Q: A tryptophan sits among leucines and acidic side chains on a helical face of Drosophila barrier-to-autointegration factor. That protein is the target, and the binder is a nanobody.

The target sequence is MSGTSQKHRNFVAEPMGNKSVTELAGIGETLGGRLKDAGFDMAYTVLGQYLVLKKDEELFKDWMKEVCHASSKQASDCYNCLNDWCEEFL

The starting nanobody is EVQLVESGGGVVQPGGSLRLSCAASGFTFIAAIMYWYRQAAGIERELIARIYANGNAEYVDSVKGRFTISRDNSENTMYLQMNSLRAEDTGLYYCAAYIVDVELLRAGKYWGQGTLVTVSS

The predicted pose of the binder on its target:
């Protein structure tokens, strides 16, 4: 049975505040660096993109692949992390 | 309709300079990621530089320090300043844009027709 990572559970347990983009599930130092270069240095800036894309899973994952070369799994982990966070707090 | 029209290609000596332009229309330019690719004979198209909406740029190692990508959002135009040109820079240079259309739930990369750069002595 697939489950969420500890990173995912930690992120969705509380409001995101000023957390770095690297605290999102699926985003480590390499992807985080690319996202920061593109102007997305905070978790909330990636949330902003997720919202601009109207929470569409396929558009968001495609954007992740384009902007930071995310793998399908990395993009999916990040999407699910934001989606679950939004279900709790947004 | 998306249009990307490259210009500024030509013949130049090694060590010379050229400035390429890409005039864009049919999409929200300020939100797009823009790219320069090049294609030498017998080789697949390769990314050489990209510029994000915020103006930050990335380059492949072979052009770093010699080429500068830039954008003028008021003119919907992207540029590539190419200095210290080498024979291996010869090729067809393409402008590209990554465009998302949230109304149609589509995303993709759109291409210009290319402008030829020839570096020869």
């Amino acid at each position: 049975m697939s489950g969420t990572s500890q990173k995912h559970r930690n992120f969705v347990a509380e409001p995101m505040g000023n957390k770095s983009v690297t605290e999102l599930a699926g985003i480590g130092e390499t992807l985080g660096g690319r996202l920061k270069d593109a102007g997305f240095d905070m978790a909330y800036t990636v949330l902003g993109q997720y919202l601009v894309l109207k929470k569409d899973e396929e558009l968001f994952k495609d954007w992740m692949k384009e902007v930071c070369h995310a793998s399908s799994k990395q993009a999916s982990d990040c999407y699910n992390c934001l989606n679950d966070w939004c279900e709790e707090f947004l | 309709e998306v249009q990307l029209v490259e210009s500024g290609g030509g013949v130049v000596q090694p060590g010379g300079s050229l400035r390429l332009s890409c005039a864009a229309s049919g999409f929200t330019f300020i939100a797009a990621i823009m790219y320069w690719y090049r294609q030498a004979a017998g080789i697949e198209r390769e990314l050489i530089a990209r510029i994000y909406a915020n103006g930050n740029a990335e380059y492949v190692d072979s052009v770093k320090g010699r080429f500068t990508i830039s954008r003028d959002n008021s003119e919907n135009t992207m540029y590539l300043q190419m200095n210290s040109l080498r024979a291996e820079d010869t090729g067809l240079y393409y402008c590209a844009a990554y465009i998302v259309d949230v109304e149609l739930l589509r995303a993709g990369k759109y291409w210009g027709q290319g402008t030829l750069v020839t570096v020869s002595s």

How do they meet?

A: The complexes are computer models, so every structure and outcome here is predicted rather than measured. Numbering runs sequentially along each chain, without an antibody scheme. In the binder's CDR3, Y98 lies against that tryptophan, target W63. Binder Y35, R50 and K109 converge on target E66, while CDR2 also reaches target D37, A38 and V67.

Q: Binder L105, in CDR3, rests against target D56 and L59. Does L105R do anything to predicted binding?

A: Yes, it strengthens it in the model. R105 forms a salt bridge with target D56, whose carboxylate probably suits a positive neighbour better than a hydrocarbon. Binder V102 also gains contact with target K54. This design becomes the parent, the best so far and the base for further mutations.

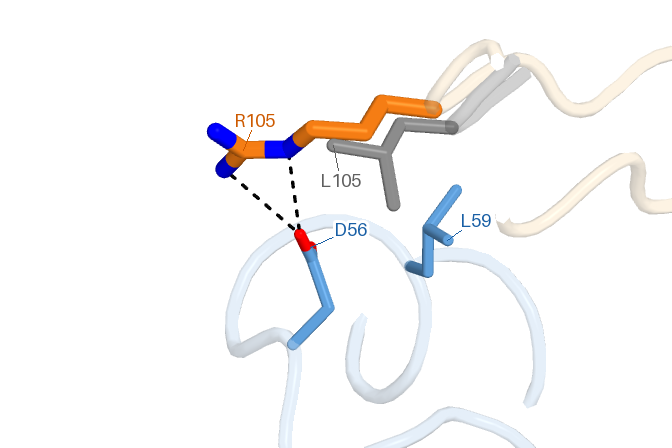
Binder L105R is shown beside target D56 and L59, with the old side chain gray, the new one orange and target residues blue. These views use one predicted model apiece and draw its polar contacts as dashes; some don't hold up in repeat predictions, and the text doesn't count them.

Q: Binder N56 hydrogen-bonds to the backbone of target D37, V100 touches target L53 and L59, and R105 pairs with target D56. Would you expect N56P, V100N and R105V together to help?

A: No, they are predicted to hinder engagement severely. The binder has no reliable placement, so its new contacts are unknown. Proline lacks the side-chain amide, asparagine puts a polar group beside leucines, and valine carries no charge. Any of these could contribute, and the parent stays.

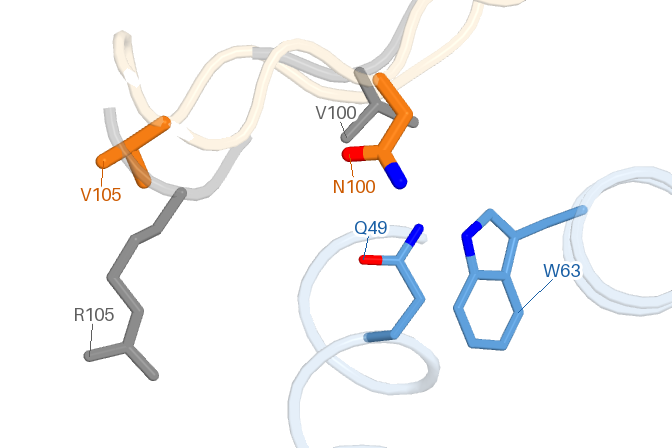
Binder V100N and R105V appear with target Q49 and W63, with the parent overlaid on the new pose.

Q: In CDR2, binder Y52 lies against target D37 and A38. Binder A31 in CDR1 and A53 in CDR2 make no lasting contact. Would a design with A31D, Y52F and A53P bind less well than the parent?

A: No, it is predicted to bind better, and all three mutations carry forward. F52 keeps the contact with target A38 but not D37, while D31 and P53 still have no steady partner. Binder V100 loses touch with target L53. Removing the hydroxyl may suit this spot, but this design alone cannot apportion the credit.

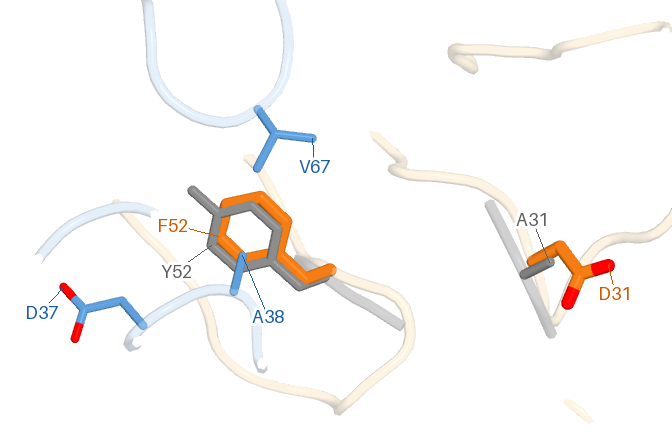
Binder Y52F and A31D are shown with target D37, A38 and V67.

Q: Binder V100 now touches just target L59, and R105 still pairs with target D56. Can V100I with R105L be regarded as beneficial?

A: Yes, the predicted benefit is slight, and this is the new parent. I100 reaches target L53, L59 and W63, while L105 touches target D56 without a salt bridge. Isoleucine's extra carbon plausibly fills the hydrophobic patch well enough to outweigh the lost charge pair.

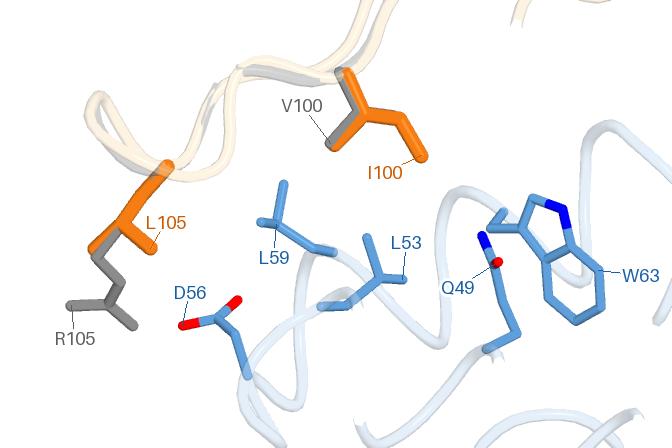
Binder V100I and R105L are shown with target Q49, L53, D56, L59 and W63.

Q: In this parent, binder F52 nestles against target A38 and V67. Does F52Y tend to improve or spoil binding?

A: It spoils predicted binding badly, so F52 stays. Y52 touches target D37 and A38 and hydrogen-bonds to the backbone of target V67. Binder R50, V102 and L105 gain contacts with target H69, V52 and K54, respectively. However, binder Y98 loses its hydrogen bond to the target W63 backbone, and I100 leaves target L59 and W63. Accommodating the hydroxyl seems to shift the binder off its hydrophobic footing, a loss the new contacts do not repay.

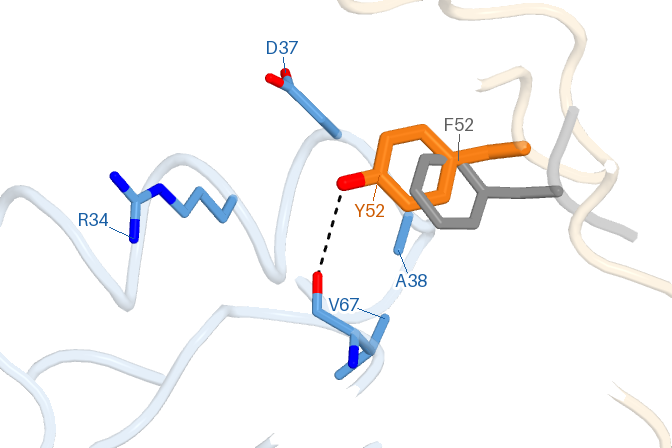
Binder F52Y is shown with target R34, D37, A38 and V67.

Q: With binder F52 on target A38 and V67, and I100 on target L53, L59 and W63, does F52W with I100R change binding at all?

A: Yes, it greatly weakens predicted binding, and the parent stands. The model cannot settle on a position for the binder. Tryptophan may be too bulky, or arginine may bring a charge into a greasy patch, but the two effects cannot be separated.

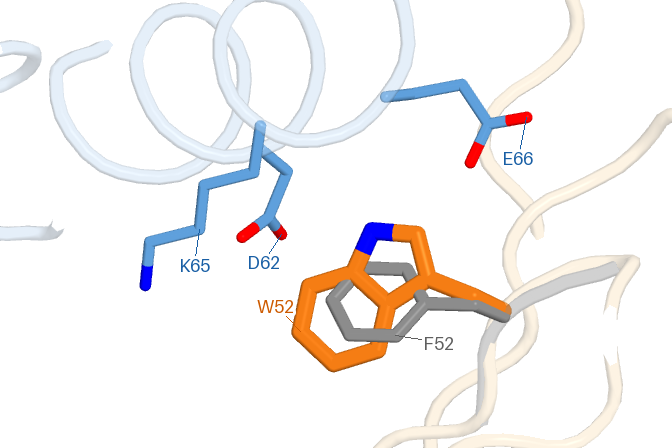
Binder F52W appears with target D62, K65 and E66, with the parent overlaid on the new pose.

Q: Binder L105 currently leans on target D56. Would you expect L105R to help in this background?

A: Yes, it is expected to help slightly, and it is carried forward. The salt bridge with target D56 returns, again suggesting that a positive charge suits this position. The design also differs from the earlier F52 and R105 parent only by V100I, so isoleucine earns credit of its own.

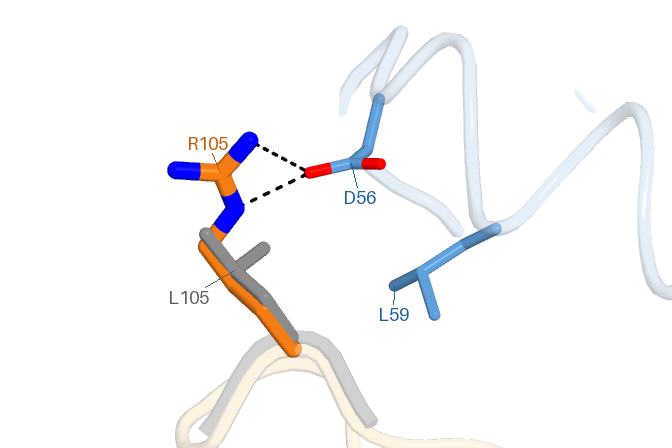
Binder L105R is shown with target D56 and L59.

Q: Binder R50, in CDR2, hydrogen-bonds to the backbone of target E66 and V67. F52 touches target A38 and V67, and R105 pairs with target D56. Would a design with R50W, F52L and R105W bind less well?

A: Yes, far less well by prediction, and it is dropped. Its placement is too uncertain to read contacts from. Tryptophan cannot reproduce arginine's charge or spread of hydrogen-bond donors, and leucine lacks phenylalanine's flat ring, so all three mutations are suspects.

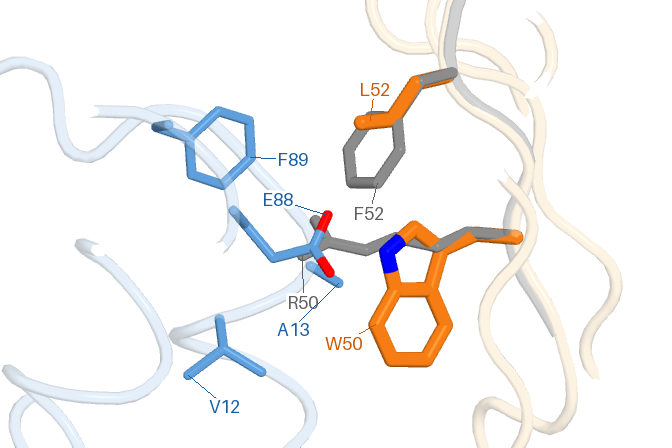
Binder R50W and F52L appear with target V12, A13, E88 and F89, with the parent overlaid on the new pose.

Q: In CDR3, binder V102 touches target L53 and K54, while R105 and K109 form salt bridges with target D56 and E66. Can V102Y, R105H and K109N together be considered beneficial?

A: No, they are predicted to be highly detrimental, and the parent is kept. Y102 lies against target V52 and L53, H105 hydrogen-bonds to target D56, and N109 only grazes target E66. Binder E103 also loses its salt bridge with target K54. Binder F52 gains contact with target D37, as do binder Y98 and A107 with target D62. The lost charge pairs probably outweigh those gains, though no single mutation can be blamed.

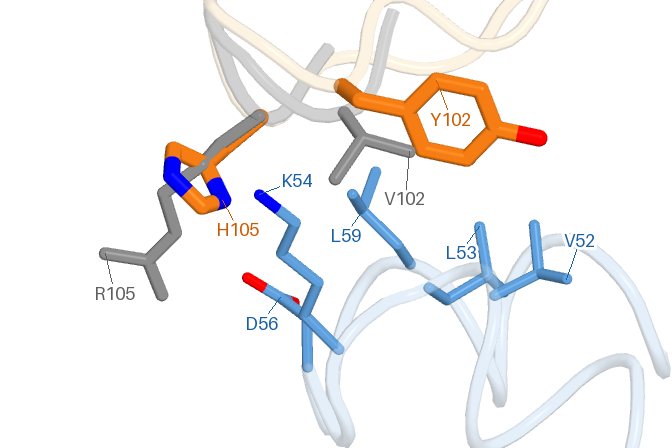
Binder V102Y and R105H are shown with target V52, L53, K54, D56 and L59.

Q: Given that binder R105 pairs with target D56, does R105K tend to improve or spoil binding?

A: It seems to do neither in the model, so R105 remains. Lysine keeps the salt bridge, suggesting that the charge matters more than the group carrying it. Binder E103 loses its pairing with target K54, while binder F52 touches target D37 and N54 hydrogen-bonds to the target A38 backbone.

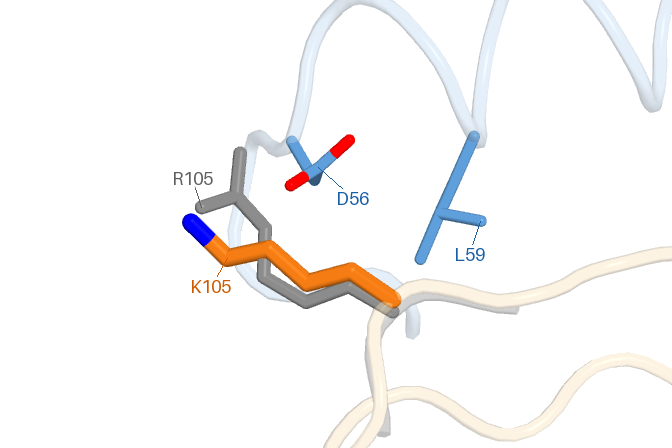
Binder R105K is shown with target D56 and L59.

Q: Binder Y98 lies against target W63 and E66, and hydrogen-bonds to target D62 and the W63 backbone. Does Y98M do anything to binding?

A: Yes, it sharply weakens predicted binding, and Y98 stays. No trustworthy arrangement of the complex emerges. Methionine has neither the rigid ring nor the hydroxyl, so tyrosine probably anchors the interface through one or both.

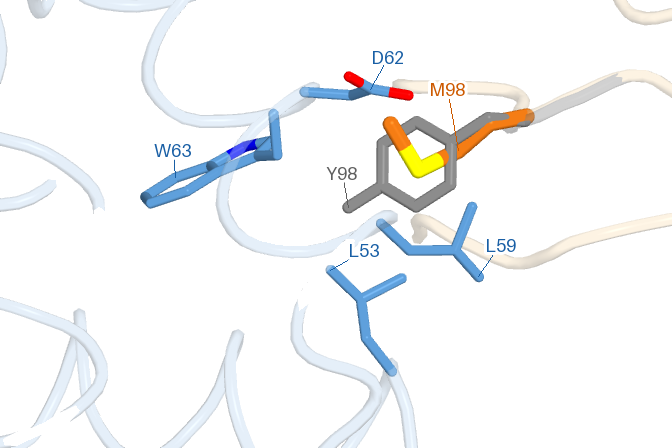
Binder Y98M appears with target L53, L59, D62 and W63, with the parent overlaid on the new pose.

Q: Binder A57 in CDR2 and I99 in CDR3 have no steady target partner, and A107 only brushes target L59 and D62. Would you expect A57G, I99V and A107S to help?

A: Yes, they are predicted to help slightly, and this design becomes the parent. G57 and V99 still lack lasting contacts, and S107 skims the same target residues. Binder Y98 even loses its hydrogen bond to target D62. The contacts do not explain the gain.

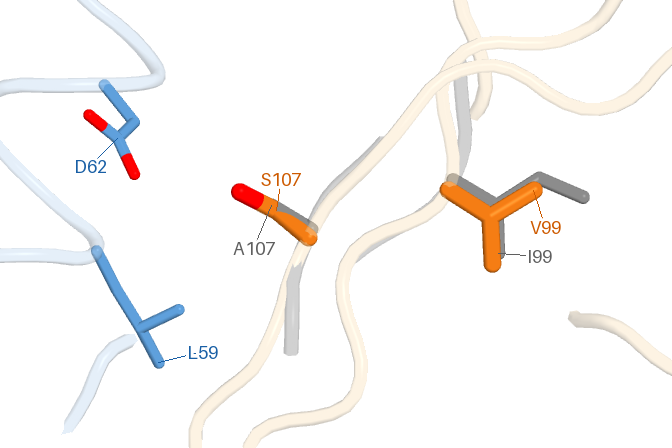
Binder A107S and I99V are shown with target L59 and D62.

Q: Binder K109 forms a salt bridge with target E66. Would the K109R design bind less well than the parent?

A: No, it is predicted to bind about as well, and K109 is retained. Arginine preserves the bridge, and binder F52 picks up contact with target D37. Either positive side chain appears to serve.

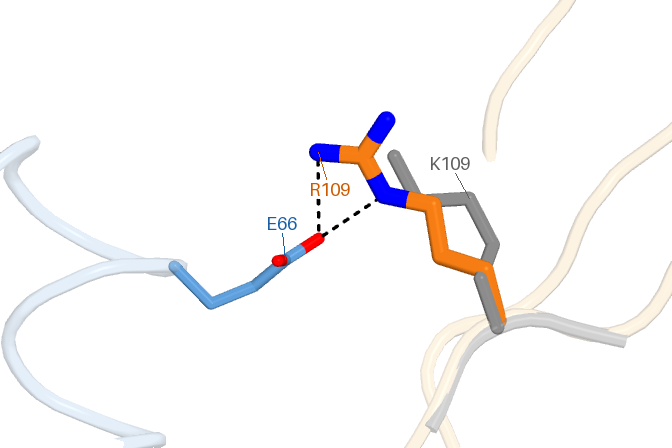
Binder K109R is shown with target E66.

Q: Binder S107 makes only glancing contact with target L59 and D62. Can S107A be regarded as beneficial?

A: No, it is inconsequential in the model, so the parent is unchanged. A107 is just as peripheral. Binder Y98 regains packing and a hydrogen bond with target D62, and N54 hydrogen-bonds to the target A38 backbone, without evident benefit. This suggests that serine was not the main source of the earlier slight gain.

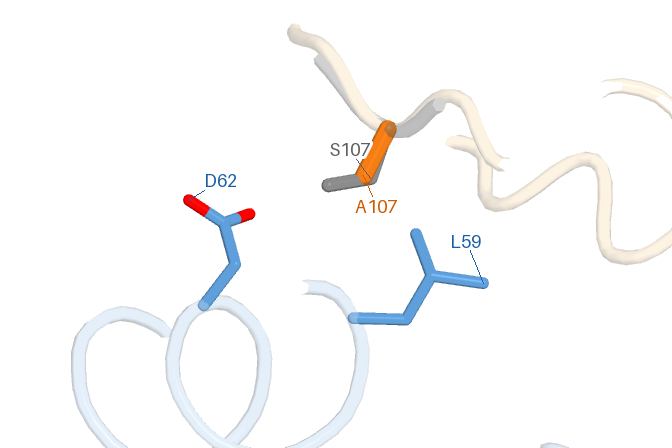
Binder S107A is shown with target L59 and D62.

Q: Which design comes out best overall?

A: The one carrying A31D, Y52F, A53P, A57G, I99V, V100I, L105R and A107S. It is predicted to bind far better than the starting nanobody, and its interface is modelled with confidence.

Its sequence is EVQLVESGGGVVQPGGSLRLSCAASGFTFIDAIMYWYRQAAGIERELIARIFPNGNGEYVDSVKGRFTISRDNSENTMYLQMNSLRAEDTGLYYCAAYVIDVELRRSGKYWGQGTLVTVSS

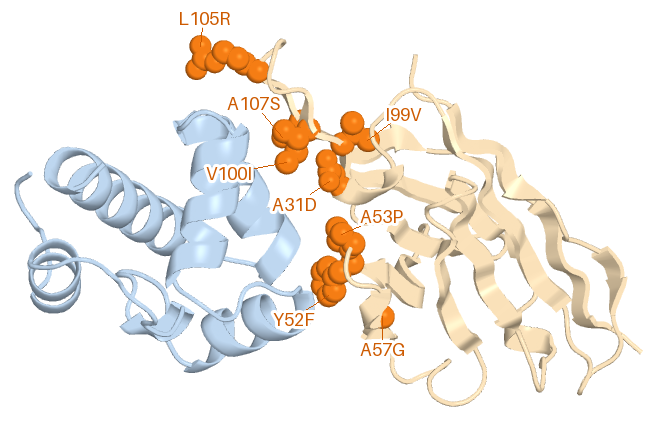
The whole final complex is shown with the target pale blue, the binder pale orange and the side chains that differ from the start as orange spheres.

Q: What does this target want from a binder?

A: The predictions favor a snug hydrophobic centre, with binder Y98 against target W63 and E66, and isoleucine at 100 spanning target L53, L59 and W63. At binder position 52 they favor phenylalanine, a ring without a hydroxyl, against target A38 and V67.

Around that centre they favor arginine or lysine at binder positions 105 and 109, facing target D56 and E66. The best design also keeps hydrogen bonds from binder Y35, R50, N54 and N56, though their separate worth is untested. Position 107 tolerates alanine or serine.

The predictions argue directly against tyrosine at 52 and methionine at 98. Less certainly, because the mutations came in groups, they warn against polar or charged side chains at 100, tryptophan at 50 or 52, and removing both positive charges from 105 and 109.